The starting design is a nanobody that rests all three of its CDR loops against a helical face of a tetratricopeptide repeat-containing protein from Salinibacillus kushneri. Every structure and outcome described here comes from computation, not measurement. Residues are numbered sequentially along each chain, not by an antibody scheme.

Target: MYALSFLGTFCLSLGQLDESISNYSRVIKLAEETNMLDIKASSLMGKGKVLFKKELYNESLLLTQESYEIFLSIGSDDYHLLLHNIASIKMKIGDIRESLKFFNKCLEYYEKHDMYFNKASLQVMNYTKN

Starting nanobody: DVQLVESGGGLVHPGGSLRLSCAASGRTLSTLAMGWFRQAPGKDREFVAAIFWLAGITYYADSVQGRFTISRDNDKNSVYLQMNSLKPEDTAVYYCAASEDPERVEDPDEYDYWGRGTQVTVSS

A model of the two together, with the target as the first chain:
Amino acid sequence: MYALSFLGTFCLSLGQLDESISNYSRVIKLAEETNMLDIKASSLMGKGKVLFKKELYNESLLLTQESYEIFLSIGSDDYHLLLHNIASIKMKIGDIRESLKFFNKCLEYYEKHDMYFNKASLQVMNYTKN
Amino acid sequence: DVQLVESGGGLVHPGGSLRLSCAASGRTLSTLAMGWFRQAPGKDREFVAAIFWLAGITYYADSVQGRFTISRDNDKNSVYLQMNSLKPEDTAVYYCAASEDPERVEDPDEYDYWGRGTQVTVSS
């Protein structure tokens, strides 16, 4: 299972989008069969990123939101990784108000954890939208 | 916006069963969780059950665990509450609710949309 997750991420970094999707999909299936929610959520997030690069935004949103729901349900701090992704997808599909809502949630998270680089990027984006 | 309509309430004897339905209209991809809350006369609204819409993960109040089952039907934009082994203390108005971003699914303040409620009465 971890080897397939690695291959998914590796194929994405090489731009092999269809193979990356195939690897993530196999991990998702195995994680479901073994009830490993953290791995399922991470693989859904990875597959969502690949779908975003393929400009399949509605499909990307469904997987990305499912990942977010799982991380919230298991109390994982990794939910924050989805905030920027959801905001970016919603911007592409034209849901600007919801996109800003999630960018602000991401900013609040990084302010709490003092993540300087990401905070600066979000503040610039928020300013240009207003 | 999301509009929620509950149905299926009624009068049953103790030990009986009821199935509540909540139909959502206007639902978007923004809704992440749906839940059931109940309010007895003179009491605060209390959590009964919730389900994450895409993940299908469910939560139950301790008082209903094992007796009630929440489920969803994506095609009908509906959520259901199967209530078995009903007790007089289950008597309340039952409300369906939807949340766009629930951090705590048991907290009514986390829910953005509410139905009008349906009465459930468990009496001898």
């Amino acid at each position: 299972m971890y080897a397939l997750s690695f291959l998914g991420t590796f194929c994405l970094s090489l731009g092999q989008l269809d193979e990356s999707i195939s690897n993530y999909s196999r991990v998702i299936k195995l994680a479901e069969e073994t009830n490993m929610l953290d791995i399922k959520a991470s693989s859904l997030m990875g597959k969502g990123k690949v779908l975003f690069k393929k400009e399949l935004y509605n499909e990307s949103l469904l997987l990305t939101q499912e990942s977010y729901e799982i991380f919230l349900s298991i109390g994982s701090d990794d939910y924050h990784l989805l905030l920027h992704n959801i905001a970016s997808i919603k911007m592409k599909i034209g849901d600007i108000r919801e996109s800003l809502k999630f960018f602000n949630k991401c900013l609040e998270y990084y302010e709490k954890h003092d993540m300087y680089f990401n905070k600066a990027s979000l503040q610039v984006m928020n300013y240009t939208k207003n | 916006d999301v509009q929620l309509v509950e149905s299926g309430g009624g009068l049953v004897h103790p030990g009986g069963s009821l199935r509540l339905s909540c139909a959502a209209s206007g639902r978007t991809l923004s809704t992440l969780a749906m839940g059931w809350f109940r309010q007895a006369p003179g009491k605060d609204r209390e959590f009964v059950a919730a389900i994450f819409w895409l993940a299908g993960i469910t939560y139950y109040a301790d008082s209903v665990q094992g007796r009630f089952t929440i489920s969803r039907d994506n095609d009908k934009n509906s959520v259901y509450l199967q209530m078995n082994s009903l007790k007089p203390e289950d008597t309340a108005v039952y409300y369906c609710a939807a949340s766009e971003d629930p951090e705590r699914v048991e907290d009514p303040d986390e829910y953005d949309y509410w139905g009008r409620g349906t009465q459930v009465t468990v009496s001898s």

CDR1 meets the target around Gln65 and Tyr68. CDR2 covers the stretch from Leu62 to Ser73, with backbone hydrogen bonds to the target's Glu69, and CDR3 forms salt bridges with its Lys101 and Lys105. Each step alters the binder and is compared with the template, the best design so far.

Leu32 in CDR1 lies against the target's Gln65, Tyr68 and Glu69. What does p.Leu32Ile do? The design ranks higher and becomes the template. Isoleucine keeps Gln65 and Tyr68, while the binder's Thr31 and Trp53 gain backbone hydrogen bonds to target Gln65 and Glu69, and its Leu29 loses one. Branching closer to the backbone may help the loops settle.

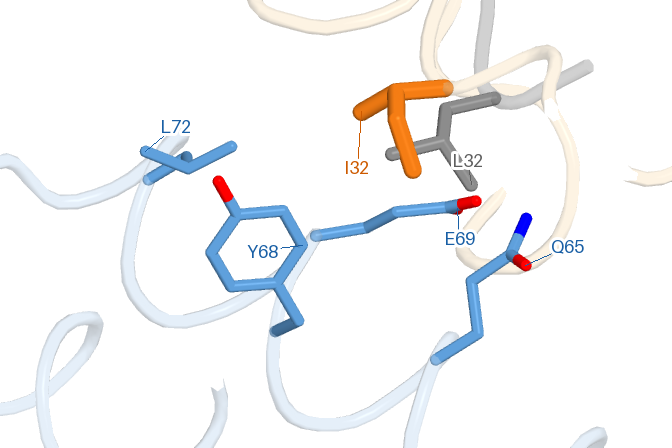
The change p.Leu32Ile beside target Gln65, Tyr68, Glu69 and Leu72, with the old side chain gray, the new one orange and target residues blue. Throughout, dashed lines are the polar contacts of just the one model drawn; the text counts only contacts that most of the models share.

How does p.Phe52Trp fare, enlarging a CDR2 ring that touches the target's Glu69, Leu72 and Ser73? The modelled interaction gets stronger, and the change is kept. Tryptophan has the same partners, so its broader ring probably covers them better, despite the loss of a salt bridge and a hydrogen bond elsewhere.

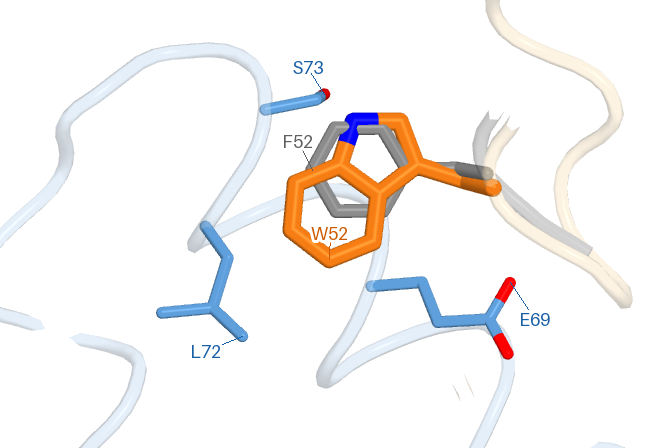
The change p.Phe52Trp with target Glu69, Leu72 and Ser73.

In this template, Ile32 contacts the target's Tyr68 and Glu69. What follows from p.Ile32Val? The variant ranks lower and is set aside. Valine holds Glu69 but loses Tyr68, suggesting that, one carbon shorter, it cannot reach the ring.

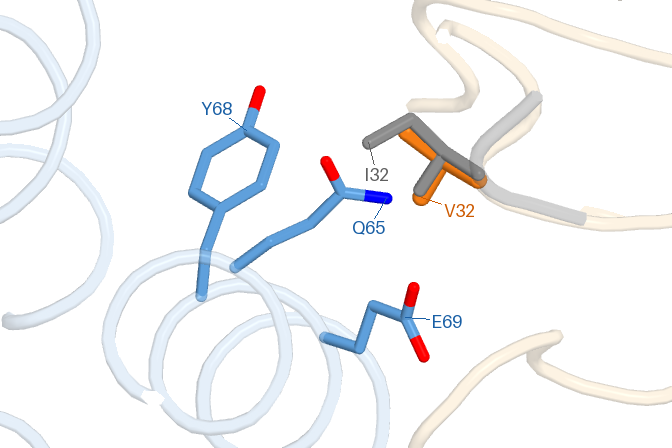
The change p.Ile32Val with target Gln65, Tyr68 and Glu69.

Binder Leu29 and Pro102 only graze the target's Gln65 and Leu72, respectively, while Asp101 hydrogen-bonds to its Tyr68 and pairs with its Lys105. What comes of p.Leu29Gln/p.Asp101Thr/p.Pro102Lys? The modelled interaction weakens, so the template stands. Gln29 and Lys102 remain marginal. Thr101 rests on target Lys101, Phe102 and Lys105 without the old polar bonds, and both it and Ile32 are out of touch with Tyr68. That may be the cost, but no single change can be blamed.

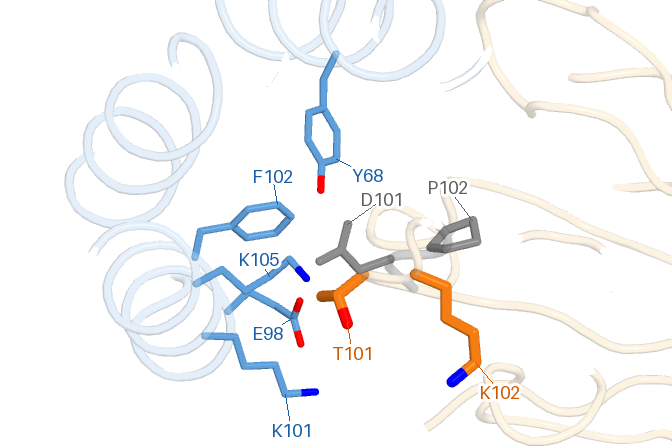
The changes p.Asp101Thr and p.Pro102Lys with target Tyr68, Glu98, Lys101, Phe102 and Lys105.

What about p.Asp101Asn alone, which removes the charge from that same partner of target Tyr68 and Lys105? The ranking is about level, and the template stays. Asparagine lies against target Phe102 and Lys105, with a backbone hydrogen bond to the latter, and the binder's Pro102 now bonds to Tyr68 through the backbone. These contacts seem to make up for the salt bridge.

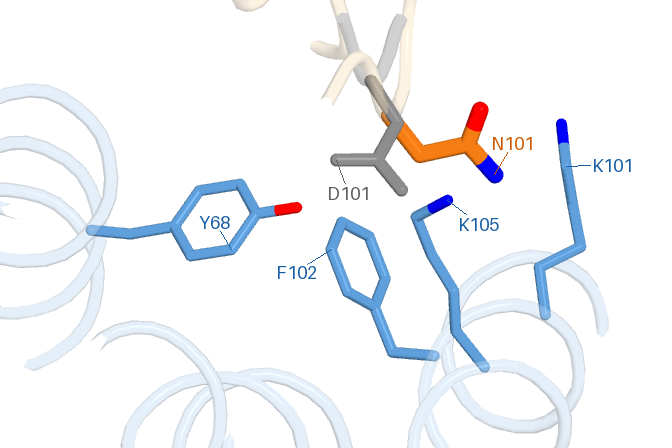
The change p.Asp101Asn with target Tyr68, Lys101, Phe102 and Lys105.

Binder Ser30 skims the target's Lys90 and Glu98, Leu54 spans its Leu62, Gln65, Glu66 and Glu69, and Asp101 still holds its Tyr68 and Lys105. Where does p.Ser30Gly/p.Leu54Arg/p.Asp101Asn land? It ranks higher, and all three changes enter the template. Gly30 makes little contact, Asn101 hydrogen-bonds to Lys105, and Arg54 lies along Leu62, Glu66 and Glu69. A long, positive side chain plausibly suits that acidic patch, although this step cannot isolate its contribution.

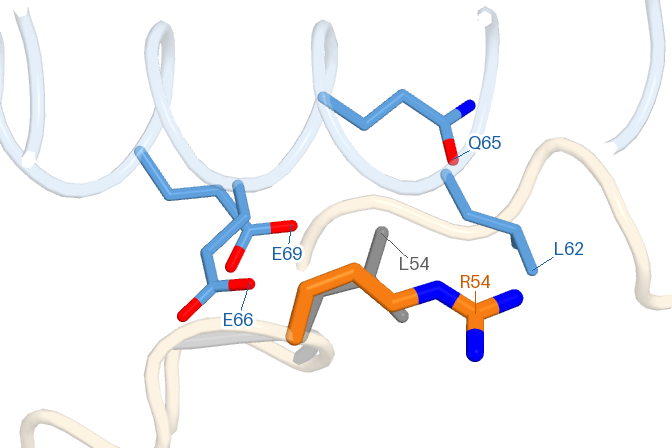
The change p.Leu54Arg with target Leu62, Gln65, Glu66 and Glu69.

Ile57 in CDR2 now touches only the target's Ser73. Does p.Ile57Thr matter? The modelled interaction is about as strong as before, and isoleucine stays. Threonine makes the same contact, so this spot appears not to need a large hydrophobic group. Arg54 gains a salt bridge to target Glu69, but other contacts slip away.

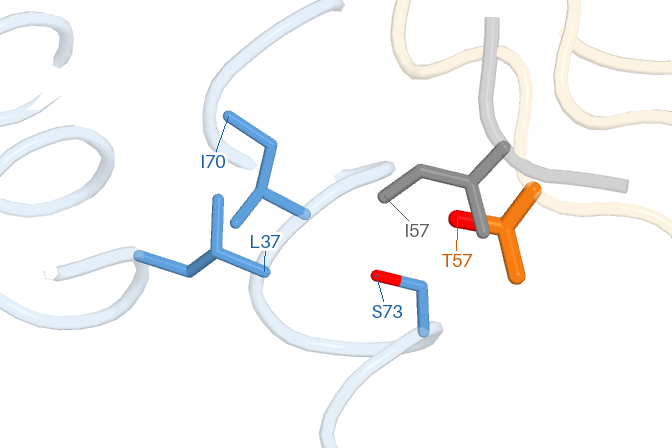
The change p.Ile57Thr with target Leu37, Ile70 and Ser73.

Glu100 in CDR3 sits against the target's Glu98, another negative charge. What is the effect of p.Glu100His? The modelled interaction strengthens, and histidine is carried forward. It keeps the contact with Glu98, and nothing else shifts notably, so relief of charge repulsion is the likely reason.

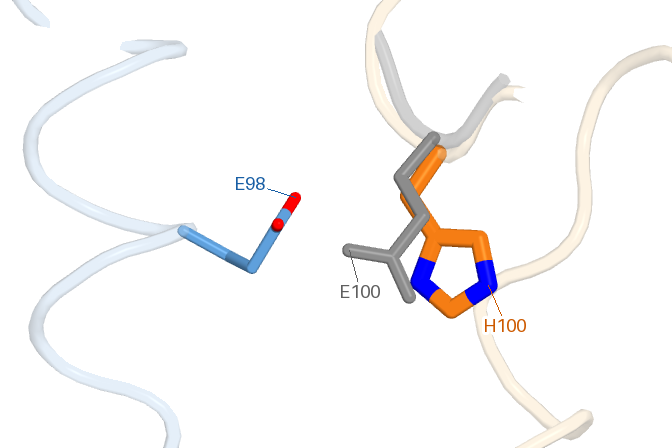
The change p.Glu100His with target Glu98.

Binder Ile32 meets the target's Gln65, Tyr68 and Glu69, Trp52 its Glu69 and Leu72, and Arg54 its Leu62, Glu66 and Glu69. How does p.Ile32Leu/p.Trp52Phe/p.Arg54Lys compare? It ranks far lower and is dropped. No reliable binding arrangement emerges, so there are no contacts to interpret. Undoing two earlier gains probably contributes, and the part played by lysine is unknown.

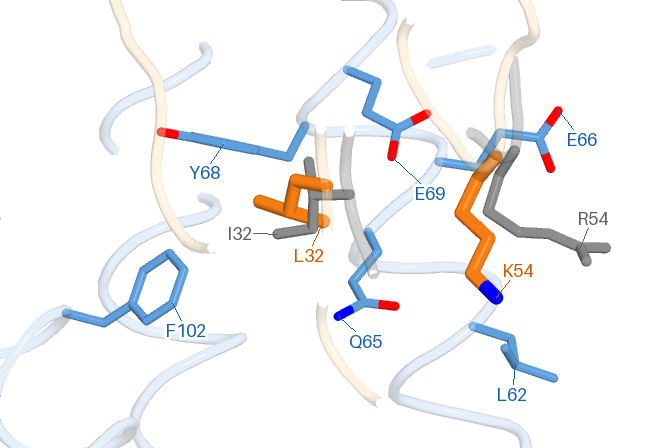
The changes p.Arg54Lys and p.Ile32Leu with target Leu62, Gln65, Glu66, Tyr68, Glu69 and Phe102.

Binder Asn101 rests on the target's Phe102 and Lys105, with a backbone hydrogen bond to the lysine. What happens with p.Asn101Asp? The rank hardly moves, and asparagine remains. Aspartate makes the same contacts without regaining its salt bridge, again suggesting that charge matters little at this position.

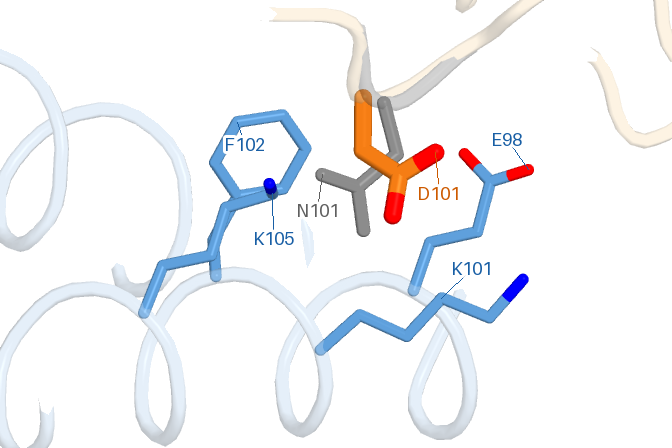
The change p.Asn101Asp with target Glu98, Lys101, Phe102 and Lys105.

Arg27 in CDR1 forms a salt bridge with Asp95, in a target loop. What does p.Arg27Ser bring? The modelled interaction is essentially unchanged, and the template is retained. Serine has no lasting contact with the target, so the bridge probably adds little, as is common for ion pairs exposed to water.

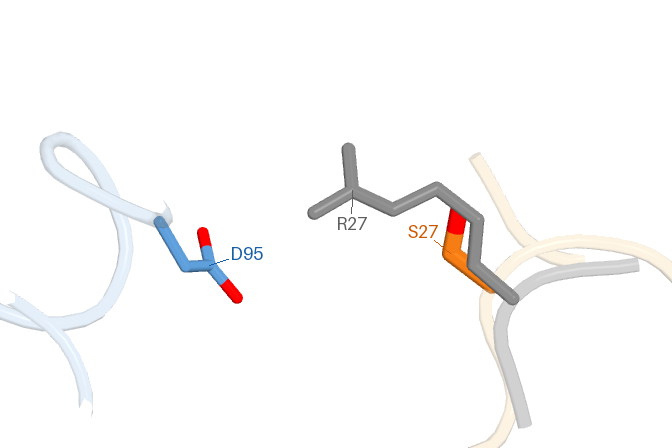
The change p.Arg27Ser with target Asp95.

Ala55 in CDR2 has a backbone hydrogen bond to the target's Glu69. How does p.Ala55Thr turn out? It ranks lower and is not adopted. Threonine keeps that bond, adds another to Glu69, and presses against Glu69 and Ile70. The contacts do not explain the decline, though a branched side chain might strain the loop.

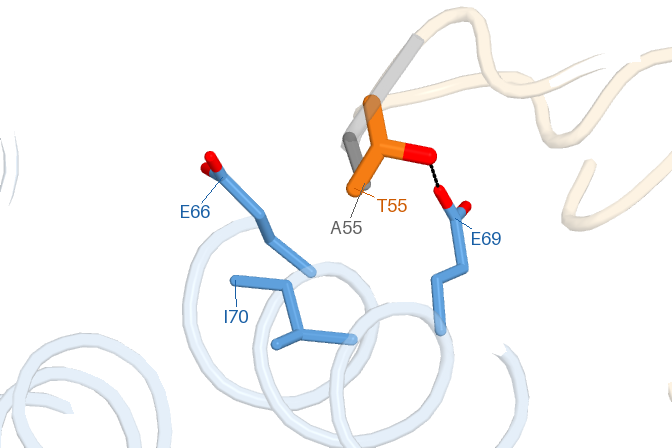
The change p.Ala55Thr with target Glu66, Glu69 and Ile70.

Binder Ile32 still sits against the target's Gln65, Tyr68 and Glu69. What results from p.Ile32Thr? The modelled interaction gets much weaker, so isoleucine stays. Threonine hydrogen-bonds to Gln65 and still touches the other two, but it is shorter and more polar. Taken with leucine and valine, this suggests that the site favors isoleucine's particular combination of length, branching and hydrophobicity.

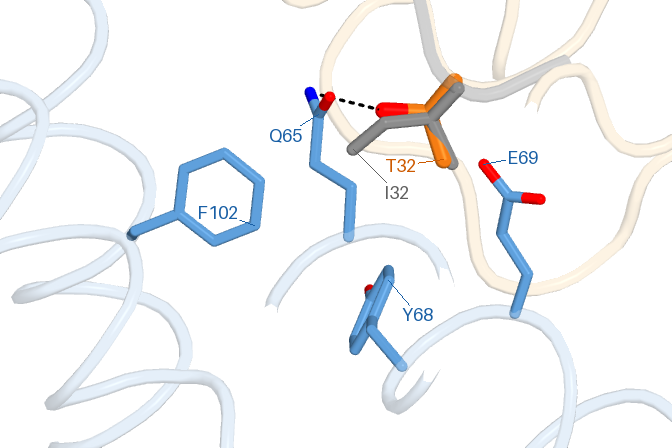
The change p.Ile32Thr with target Gln65, Tyr68, Glu69 and Phe102.

Gly30 in CDR1 scarcely reaches the target's Gln65 and Lys90. What difference does p.Gly30Tyr make? The two designs rank about equally, and glycine is kept. Tyrosine spreads over target Leu61, Lys90, Asp95 and Glu98 and hydrogen-bonds to Asp95. Why this brings no gain is unclear, but stripping water from charged groups may offset the added contact.

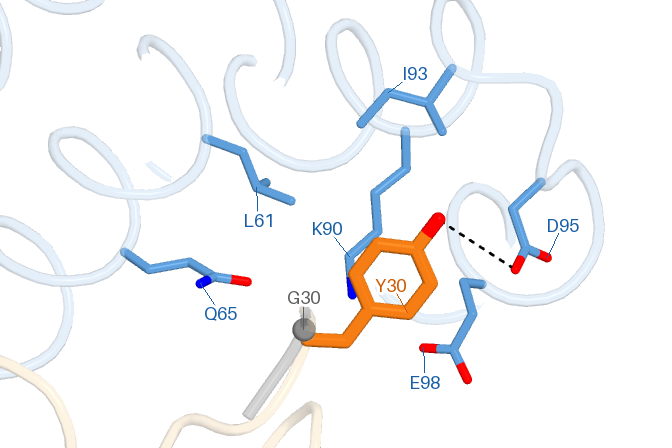
The change p.Gly30Tyr with target Leu61, Gln65, Lys90, Ile93, Asp95 and Glu98.

Binder Ala55 and Pro102 have backbone hydrogen bonds to the target's Glu69 and Tyr68, respectively, while Glu103 touches its Tyr79 and pairs with its Lys105. Where does p.Ala55Pro/p.Pro102Val/p.Glu103Phe rank? It falls far lower, leaving the template in place. The nanobody cannot be placed on the target with confidence. Proline has no backbone NH to donate, valine may loosen CDR3, and phenylalanine cannot form a salt bridge. Any of these could be responsible.

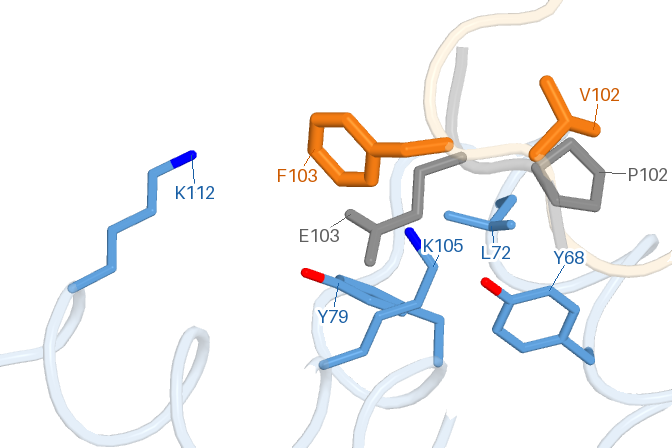
The changes p.Glu103Phe and p.Pro102Val, laid onto the earlier design's pose, with target Tyr68, Leu72, Tyr79, Lys105 and Lys112.

The best design overall is therefore p.Ser30Gly/p.Leu32Ile/p.Phe52Trp/p.Leu54Arg/p.Glu100His/p.Asp101Asn. It ranks far higher than the start, and its interface is predicted with confidence.

Final nanobody: DVQLVESGGGLVHPGGSLRLSCAASGRTLGTIAMGWFRQAPGKDREFVAAIWWRAGITYYADSVQGRFTISRDNDKNSVYLQMNSLKPEDTAVYYCAASHNPERVEDPDEYDYWGRGTQVTVSS

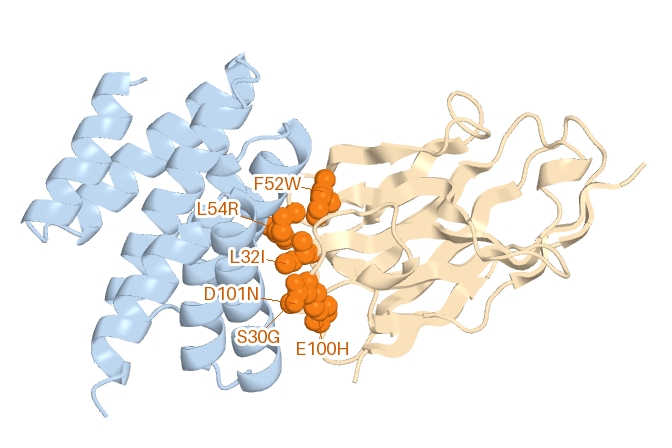
The whole final complex, with the target pale blue, the binder pale orange and side chains that differ from the start as orange spheres.

The predictions favor a binder centered on the target's Gln65, Tyr68, Glu69 and Leu72. That means isoleucine at binder position 32, the large ring of tryptophan at 52, and a CDR2 backbone that hydrogen-bonds to Glu69 through positions 53 to 55, with a small alanine at 55. Arginine at 54 fits beside the target's Glu66 and Glu69, though it was never tested alone. Facing target Glu98, position 100 does better with histidine than with an acid. Position 101 accepts asparagine or aspartate against target Phe102 and Lys105, and binder positions 27, 30 and 57 tolerate the alternatives tried.

The predictions argue against a shorter or polar side chain at 32, threonine at 55, and replacing binder Ala55, Pro102 and Glu103 together. They also caution against judging by extra contacts alone, since an added hydrogen bond or a wider footprint does not always strengthen the modelled interaction.